# Shaping a minibinder against a PadR family regulator

The target was a PadR family transcriptional regulator from Bacillota.

Target sequence: MDGQMKKGVLELCILHEVAKKETYGYEILNTIGGVFPGMDRSTVYGVLRRLNADGSTEARMGSGESGGPQRRYYRITESGRAALRELTAEWNAILGAVRKLGIER

Starting minibinder sequence: SLSESDRRLLDRVDERFDRLMNRFVERVRSSGASDAEEYIDEKGPELVNRYFEVDDRVVKLLKEGRREEALRELERFFDRMDELVERARRGR

Predicted structure:
Amino acid sequence: MDGQMKKGVLELCILHEVAKKETYGYEILNTIGGVFPGMDRSTVYGVLRRLNADGSTEARMGSGESGGPQRRYYRITESGRAALRELTAEWNAILGAVRKLGIER
Amino acid sequence: SLSESDRRLLDRVDERFDRLMNRFVERVRSSGASDAEEYIDEKGPELVNRYFEVDDRVVKLLKEGRREEALRELERFFDRMDELVERARRGR
Repeated sequence: MDGQMKKGVLELCILHEVAKKETYGYEILNTIGGVFPGMDRSTVYGVLRRLNADGSTEARMGSGESGGPQRRYYRITESGRAALRELTAEWNAILGAVRKLGIER
Repeated sequence: SLSESDRRLLDRVDERFDRLMNRFVERVRSSGASDAEEYIDEKGPELVNRYFEVDDRVVKLLKEGRREEALRELERFFDRMDELVERARRGR
């Protein structure tokens, strides 16, 4: 999978995770690393930068619910939710096309 | 917006920070400390937060065409991070 395709899949996965709840970068890295053990985690930093820069996420400094150390938390924006819906539909269309061609597990 | 050269720089910097984080984790785990995983879970988020703070400043400088200043910010950051990782080698 080339770098652009990997970044697109990462974008979908990261937005999905941030939509569940506000989360911080280290937690995202661990979650993505667990799901994609072969993925270069440095790509995750770049995707997080792009999502924040295009307004799909916004970051704030906070201490979480328990008052722990200050962390950079990401939350999904309304623009991010729209992007997530589009990416999800696109992914499902890809899965459908692949199945029609007879590519199965 | 950022030039292709600036984007390649940021990719390389992201890779360098990932390697630094891997070294940090490895050194803490190899230290023999009974609370190694707890320490990693406490300190790791702090290091990542520091990286994103520097990244915000660096991206701003790059967008302003101030590449040499961005490089100096990165060098200072990595010098400090290398010291923190070195201390982690000793345990606590």

All structures and changes in binding described here were predicted by computation, and none was measured.

## Around target Arg41 and Arg71

The first design changed binder Asn22, in helix 1, to Glu. The asparagine had only grazed target Arg41. Predicted affinity probably fell, so the starting sequence remained the parent, the best design so far and the basis for the next. The variant could not be placed reliably on the target, so there was no evidence that the new acid paired with the arginine.

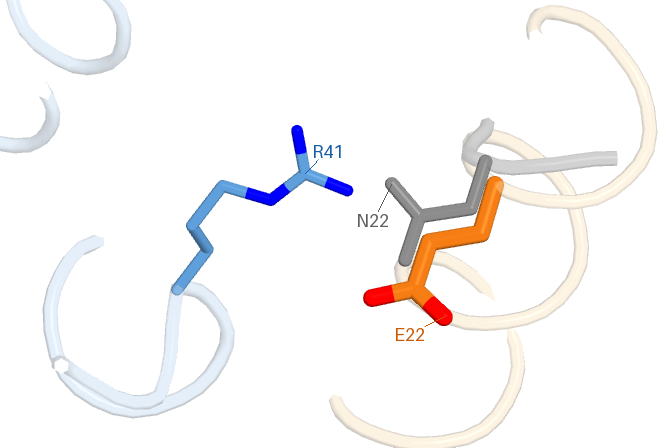
Binder Asn22 to Glu beside target Arg41, with the old side chain in gray, the new one in orange and the target in blue. In every panel, a dashed line is a polar contact in that particular model; the text goes by what most predictions agree on, which may be fewer bonds.

In helix 2, binder Pro45, which lay against target Tyr24, Tyr26 and Arg71, was mutated to Glu. Predicted affinity rose sharply, and this design became the parent. Glu45 kept the contact with target Tyr26 and formed a salt bridge with target Arg71. Elsewhere, binder Asp41 gained hydrogen bonds to target Tyr26, and binder Asp18 settled against target Arg41. The charge pair probably drove much of the gain, although removing a proline, which cannot donate a backbone hydrogen bond, may also have helped the helix.

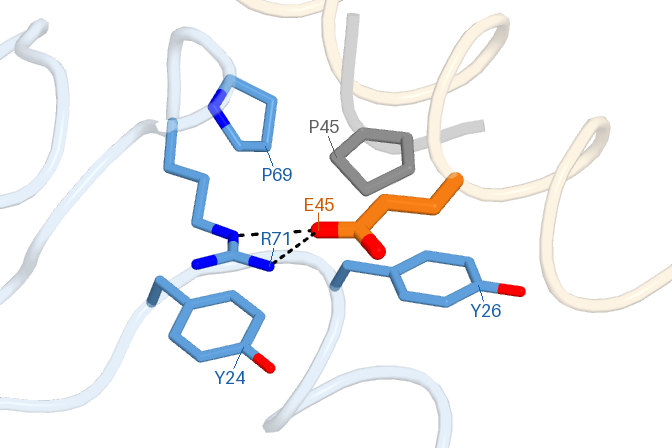
Binder Pro45 to Glu, with target Tyr24, Tyr26, Pro69 and Arg71.

## The surface around target Tyr45 and Tyr26

The next design combined binder Asp14 to Val, Asn49 to Gln and Phe52 to Tyr. In helix 1, Asp14 had touched target Ser42 and Tyr45 and formed a salt bridge with target Arg49. In helix 2, Asn49 had rested on target Gln70 and Arg71, hydrogen bonding to the Gln70 backbone, while Phe52 had met target Gly25, Tyr45 and Arg72. The combination was predicted to be severely damaging and was dropped. No dependable binding arrangement emerged. Losing the salt bridge or crowding the site with a new hydroxyl could have contributed, but the effects could not be separated.

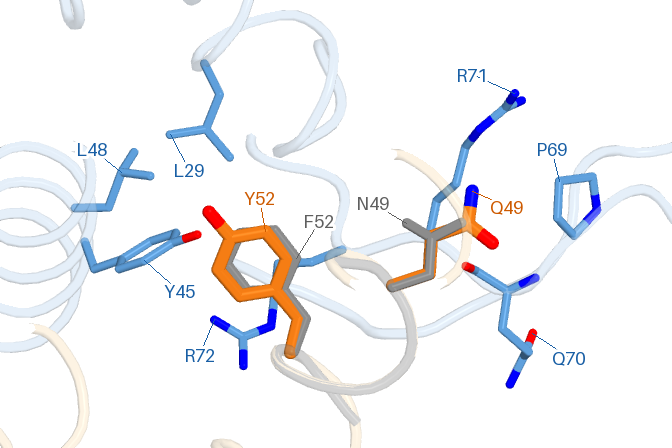
Binder Phe52 to Tyr and Asn49 to Gln, overlaid on the parent's pose near target Tyr45, Gln70, Arg71 and Arg72.

Another design joined binder Phe17 to His, Glu45 to His and Val59 to Ile. Phe17, in helix 1, had leaned on target Tyr45, Glu45 had paired with target Arg71, and Val59, in helix 2, had scarcely reached target Arg49. These mutations were predicted to impair binding, and the parent was kept. His17 hydrogen bonded to target Tyr45, His45 did so to target Tyr26 and Arg71, and Ile59 pressed against target Arg49. One plausible reading is that hydrogen bonds from mostly neutral histidines were poor compensation for a salt bridge and a nonpolar ring.

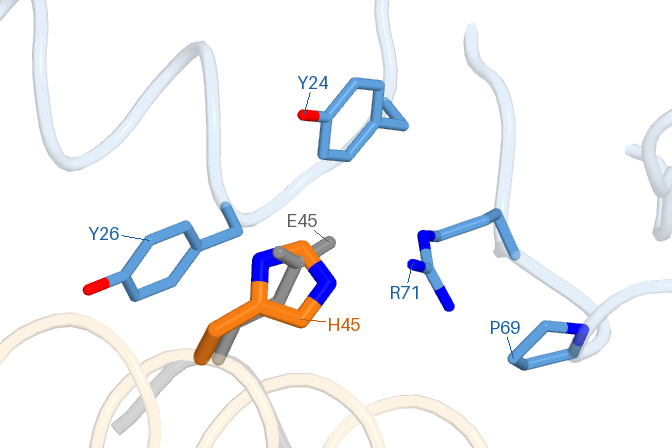
Binder Glu45 to His among target Tyr24, Tyr26, Pro69 and Arg71.

Binder Tyr51 to Phe removed only a hydroxyl from a helix 2 ring that sat against target Tyr45. Predicted affinity fell, so the tyrosine stayed. Phe51 still met target Tyr45, and binder Asp56 even gained a salt bridge with target Arg72, so the contacts did not explain the loss. The hydroxyl may have suited the polar surroundings.

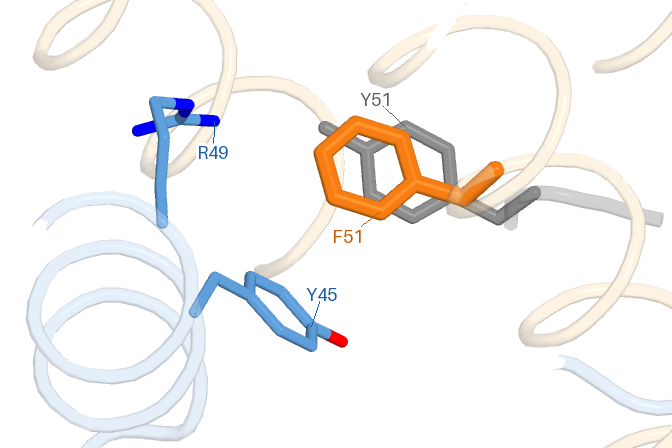
Binder Tyr51 to Phe, with target Tyr45 and Arg49.

## Side chains facing target Arg49, Arg71 and Tyr45

Binder Leu10, a helix 1 residue resting on target Arg49, was changed to Met. This was predicted to improve binding, and the new parent carried both Met10 and Glu45. Methionine touched the same arginine. Elsewhere, binder Phe52 reached target Leu48 but lost a backbone hydrogen bond with target Arg72, and binder Asp56 replaced Asp55 as that arginine's salt bridge partner. The flexible, unbranched methionine may have let the helices seat more comfortably.

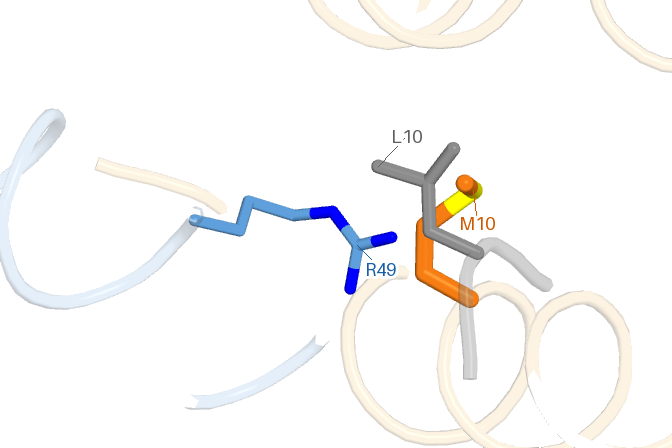
Binder Leu10 to Met next to target Arg49.

Binder Glu45 to Leu put a nonpolar side chain in place of the acid that touched target Tyr26 and paired with target Arg71. Predicted affinity fell steeply, and the glutamate was retained. Leu45 lay against target Tyr24 and Tyr26, but the salt bridge disappeared, along with a hydrogen bond from binder Asp41 to target Tyr26. Because leucine suits helices well, this suggested that the earlier gain owed more to the carboxylate than to removing proline.

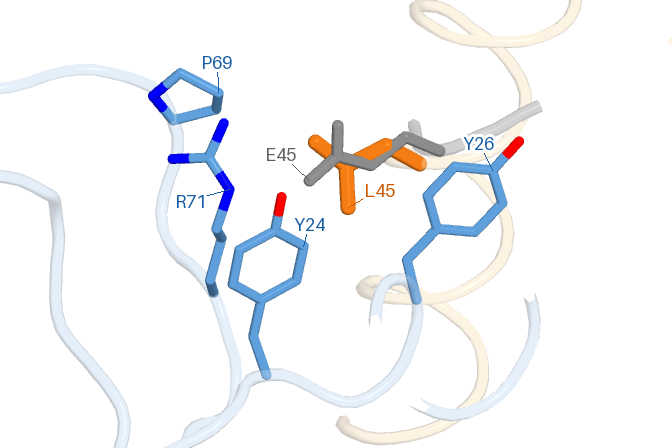
Binder Glu45 to Leu, with target Tyr24, Tyr26, Pro69 and Arg71.

Binder Phe17 to Leu exchanged the ring facing target Tyr45 for a smaller, branched group. The mutation was predicted to be highly damaging and was not kept. Leu17 still reached the tyrosine, and binder Tyr51 gained a hydrogen bond to target Arg49, while binder Asn49 lost its bond to the backbone of target Gln70. Leucine's shorter reach may have covered the tyrosine less well and shifted the fit elsewhere.

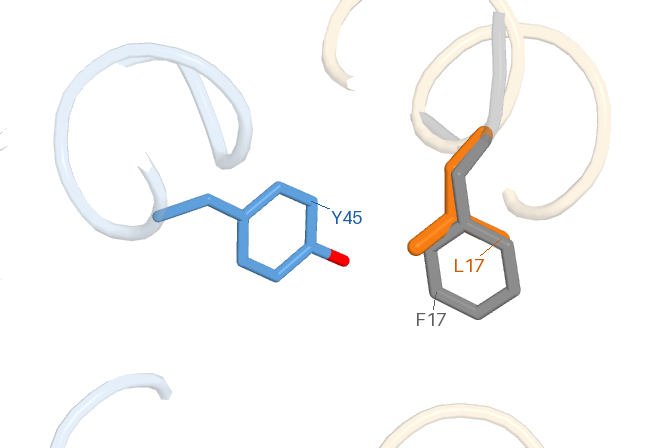
Binder Phe17 to Leu beside target Tyr45.

## Binder Phe52 and the acidic side chains

Binder Asp41 to His, Glu45 to Leu and Phe52 to Trp were made together in helix 2. Asp41 had hydrogen bonded to target Tyr26, Glu45 had paired with target Arg71, and Phe52 had sat among target Gly25, Tyr45, Leu48 and Arg72. A large fall in predicted affinity left the parent in place. His41 hardly met target Tyr26, Leu45 could form no salt bridge, and Trp52 reached target Tyr26 and Leu29 while leaving Leu48. Leu45 had already been very costly alone, so the result said little about tryptophan.

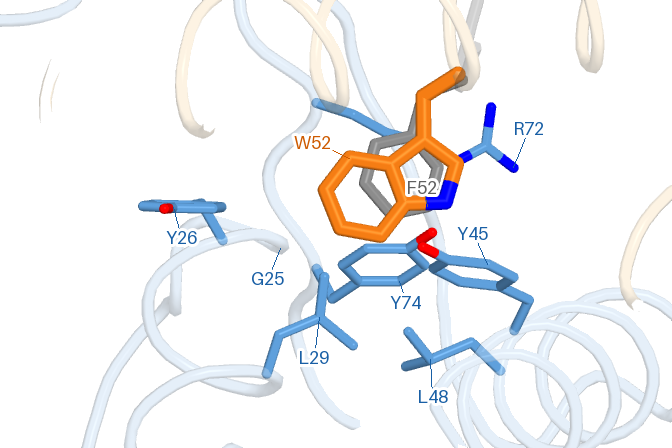
Binder Phe52 to Trp amid target Gly25, Tyr26, Leu29, Tyr45, Leu48 and Arg72.

The next design changed binder Asp18 to Tyr, Asp41 to Met and Asp56 to Tyr. Asp18 had formed a salt bridge with target Arg41, though it lay near the like charge of target Asp40. Binder Asp41 had bonded to target Tyr26, and Asp56 had paired with target Arg72. The set was predicted to impair binding greatly and was discarded. The modelled complex was too uncertain to show new contacts. Removing several acids opposite an arginine-rich surface probably outweighed any relief of repulsion.

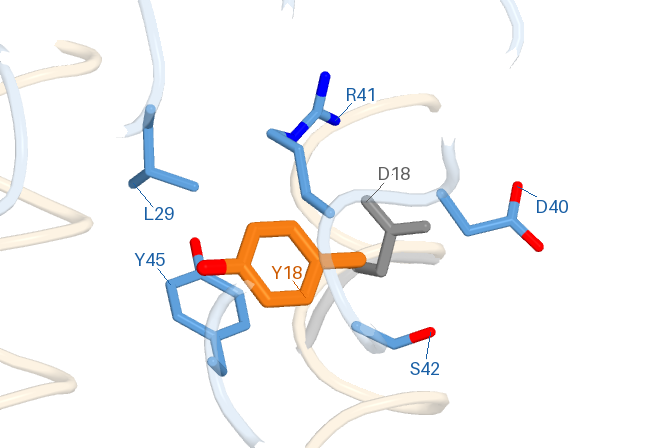
Binder Asp18 to Tyr, overlaid on the parent's pose near target Asp40, Arg41, Ser42 and Tyr45.

Binder Phe52 was then changed alone, to Leu, removing the ring that touched target Gly25, Tyr45, Leu48 and Arg72. The mutation was predicted to be tolerated, with binding about unchanged, and the parent kept its phenylalanine. Leu52 held only the contacts with target Gly25 and Arg72. A smaller nonpolar group apparently sufficed here, in contrast to the same exchange at binder position 17.

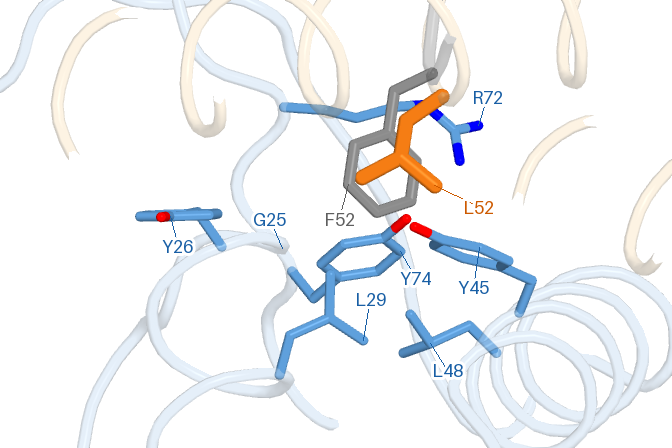
Binder Phe52 to Leu, with target Gly25, Tyr45, Leu48, Arg72 and Tyr74.

## The neighbours of target Arg49

Binder Asp55 to Glu lengthened, by one methylene, a helix 2 acid that paired with target Arg49. Predicted affinity fell sharply, and the aspartate stayed. Glu55 bridged to both target Arg49 and Arg72, and binder Asp11 also paired with target Arg49, while binder Phe52 lost touch with target Leu48. These contacts did not readily explain so large a loss. The longer side chain may have disturbed the seating of the helix despite the extra salt bridges.

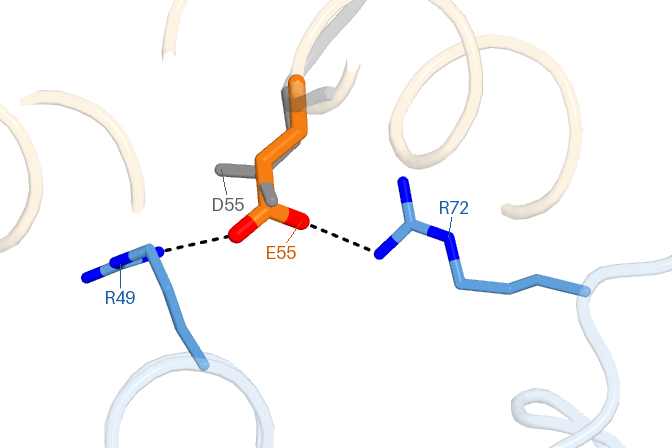
Binder Asp55 to Glu, with target Arg49 and Arg72.

Binder Val59, which in this parent rested against target Arg49, was trimmed to Ala. The change was predicted to be damaging and was not carried forward. Ala59 made no lasting contact with the target, although binder Met21 now lay against target Arg41. Valine had probably supplied useful cover for the nonpolar stem of target Arg49.

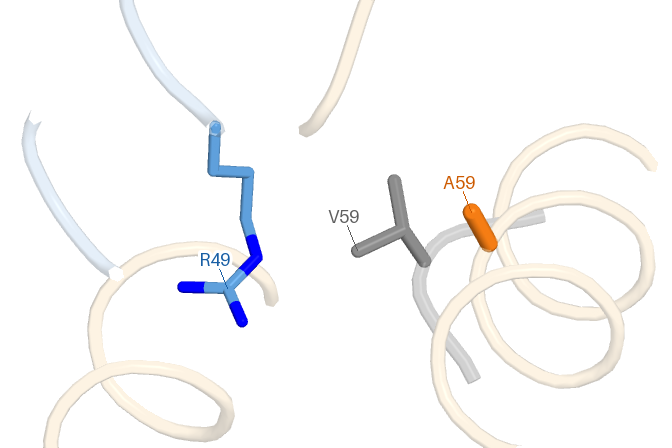
Binder Val59 to Ala near target Arg49.

Binder Asp14 to Pro, Met21 to Phe and Tyr51 to His came as a set. Asp14 had touched target Ser42 and Tyr45 and paired with target Arg49, Met21 in helix 1 had brushed target Arg41, and Tyr51 had leaned on target Tyr45. The design was predicted to impair binding severely, and the parent stood. No trustworthy placement was found. Proline both removed a salt bridge and risked distorting helix 1, making it a reasonable suspect, though its effect was not isolated.

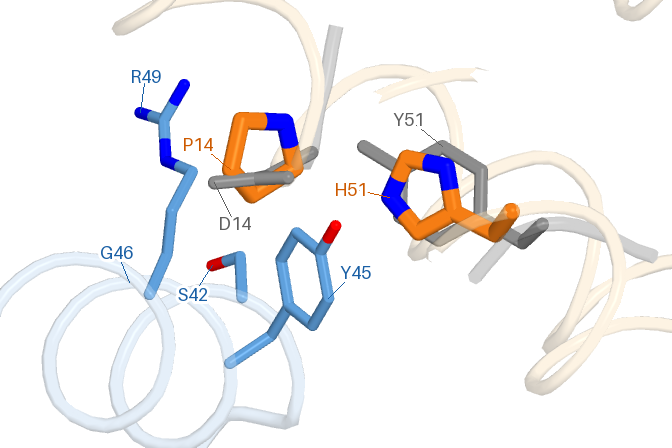
Binder Asp14 to Pro and Tyr51 to His, with target Ser42, Tyr45, Gly46 and Arg49.

## The edges near target Ser42, Met61 and Gln70

A further design combined binder Glu15 to Leu, Phe17 to Met and Glu53 to Phe. Glu15 in helix 1 had only skimmed target Ser42, Phe17 had lain on target Tyr45, and Glu53 in helix 2 had made marginal contact with target Met61. The combination was predicted to be advantageous and became the parent. Leu15 rested on target Ser42, Met17 kept the contact with target Tyr45, and Phe53 spread across target Met61, Gln70 and Arg71. Binder Met21, Phe52 and Asp55 also gained contacts with target Arg41, Tyr74 and Arg72, respectively. Replacing loosely engaged acids with nonpolar groups probably widened the interface, and methionine may have offered reach that leucine lacked at position 17, but no single mutation could be credited.

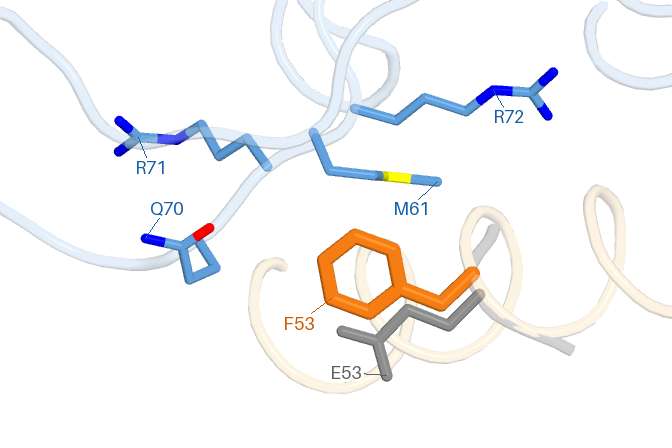
Binder Glu53 to Phe, with target Met61, Gln70, Arg71 and Arg72.

Binder Asn49, by now only lightly touching target Tyr26, Gln70 and Arg71, was mutated to Ser. Predicted affinity fell, and the asparagine was kept. Ser49 hydrogen bonded to the backbone of target Gln70, so the contacts offered no clear reason for the decline.

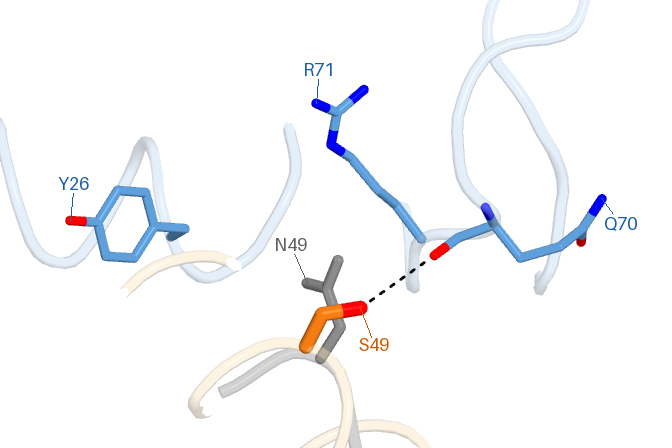
Binder Asn49 to Ser near target Tyr26, Gln70 and Arg71.

## The interface as a whole

The best design overall carried Leu10 to Met, Glu15 to Leu, Phe17 to Met, Pro45 to Glu and Glu53 to Phe. Its predicted affinity was far above that of the starting binder, and its interface was modelled with confidence.

Final sequence: SLSESDRRLMDRVDLRMDRLMNRFVERVRSSGASDAEEYIDEKGEELVNRYFFVDDRVVKLLKEGRREEALRELERFFDRMDELVERARRGR

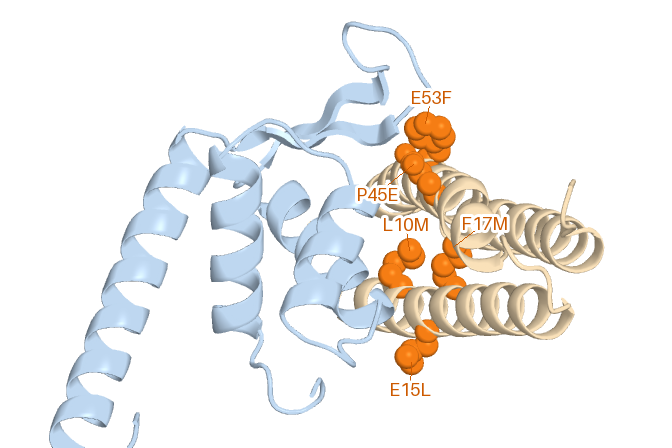
The whole final complex, with the target in pale blue, the binder in pale orange and the side chains that differ from the start as orange spheres.

The predictions favored a binder that met the target's arginines with well-placed acids. The clearest case was binder Glu45 opposite target Arg71, accompanied by binder Asp41 bonding to target Tyr26. Binder Asp14, Asp18, Asp55 and Asp56 between them engaged target Arg41, Arg49 and Arg72. Length mattered at position 55, where aspartate was strongly preferred to glutamate, whereas the other aspartates were changed only in combinations.

The predictions also favored nonpolar cover around those charge pairs. Target Tyr45 was best served by binder Tyr51, hydroxyl included, and by Phe at position 17 or Met in the company of Leu15 and Phe53, which extended the edges. Binder position 52 accepted Phe or Leu, while Met10 and Val59 suited target Arg49. The binder changes to avoid, by these predictions, were removing paired acids, placing Leu at position 17 or 45, and shortening Asn49 or Val59. An added hydrogen bond or salt bridge was not enough by itself to raise predicted affinity.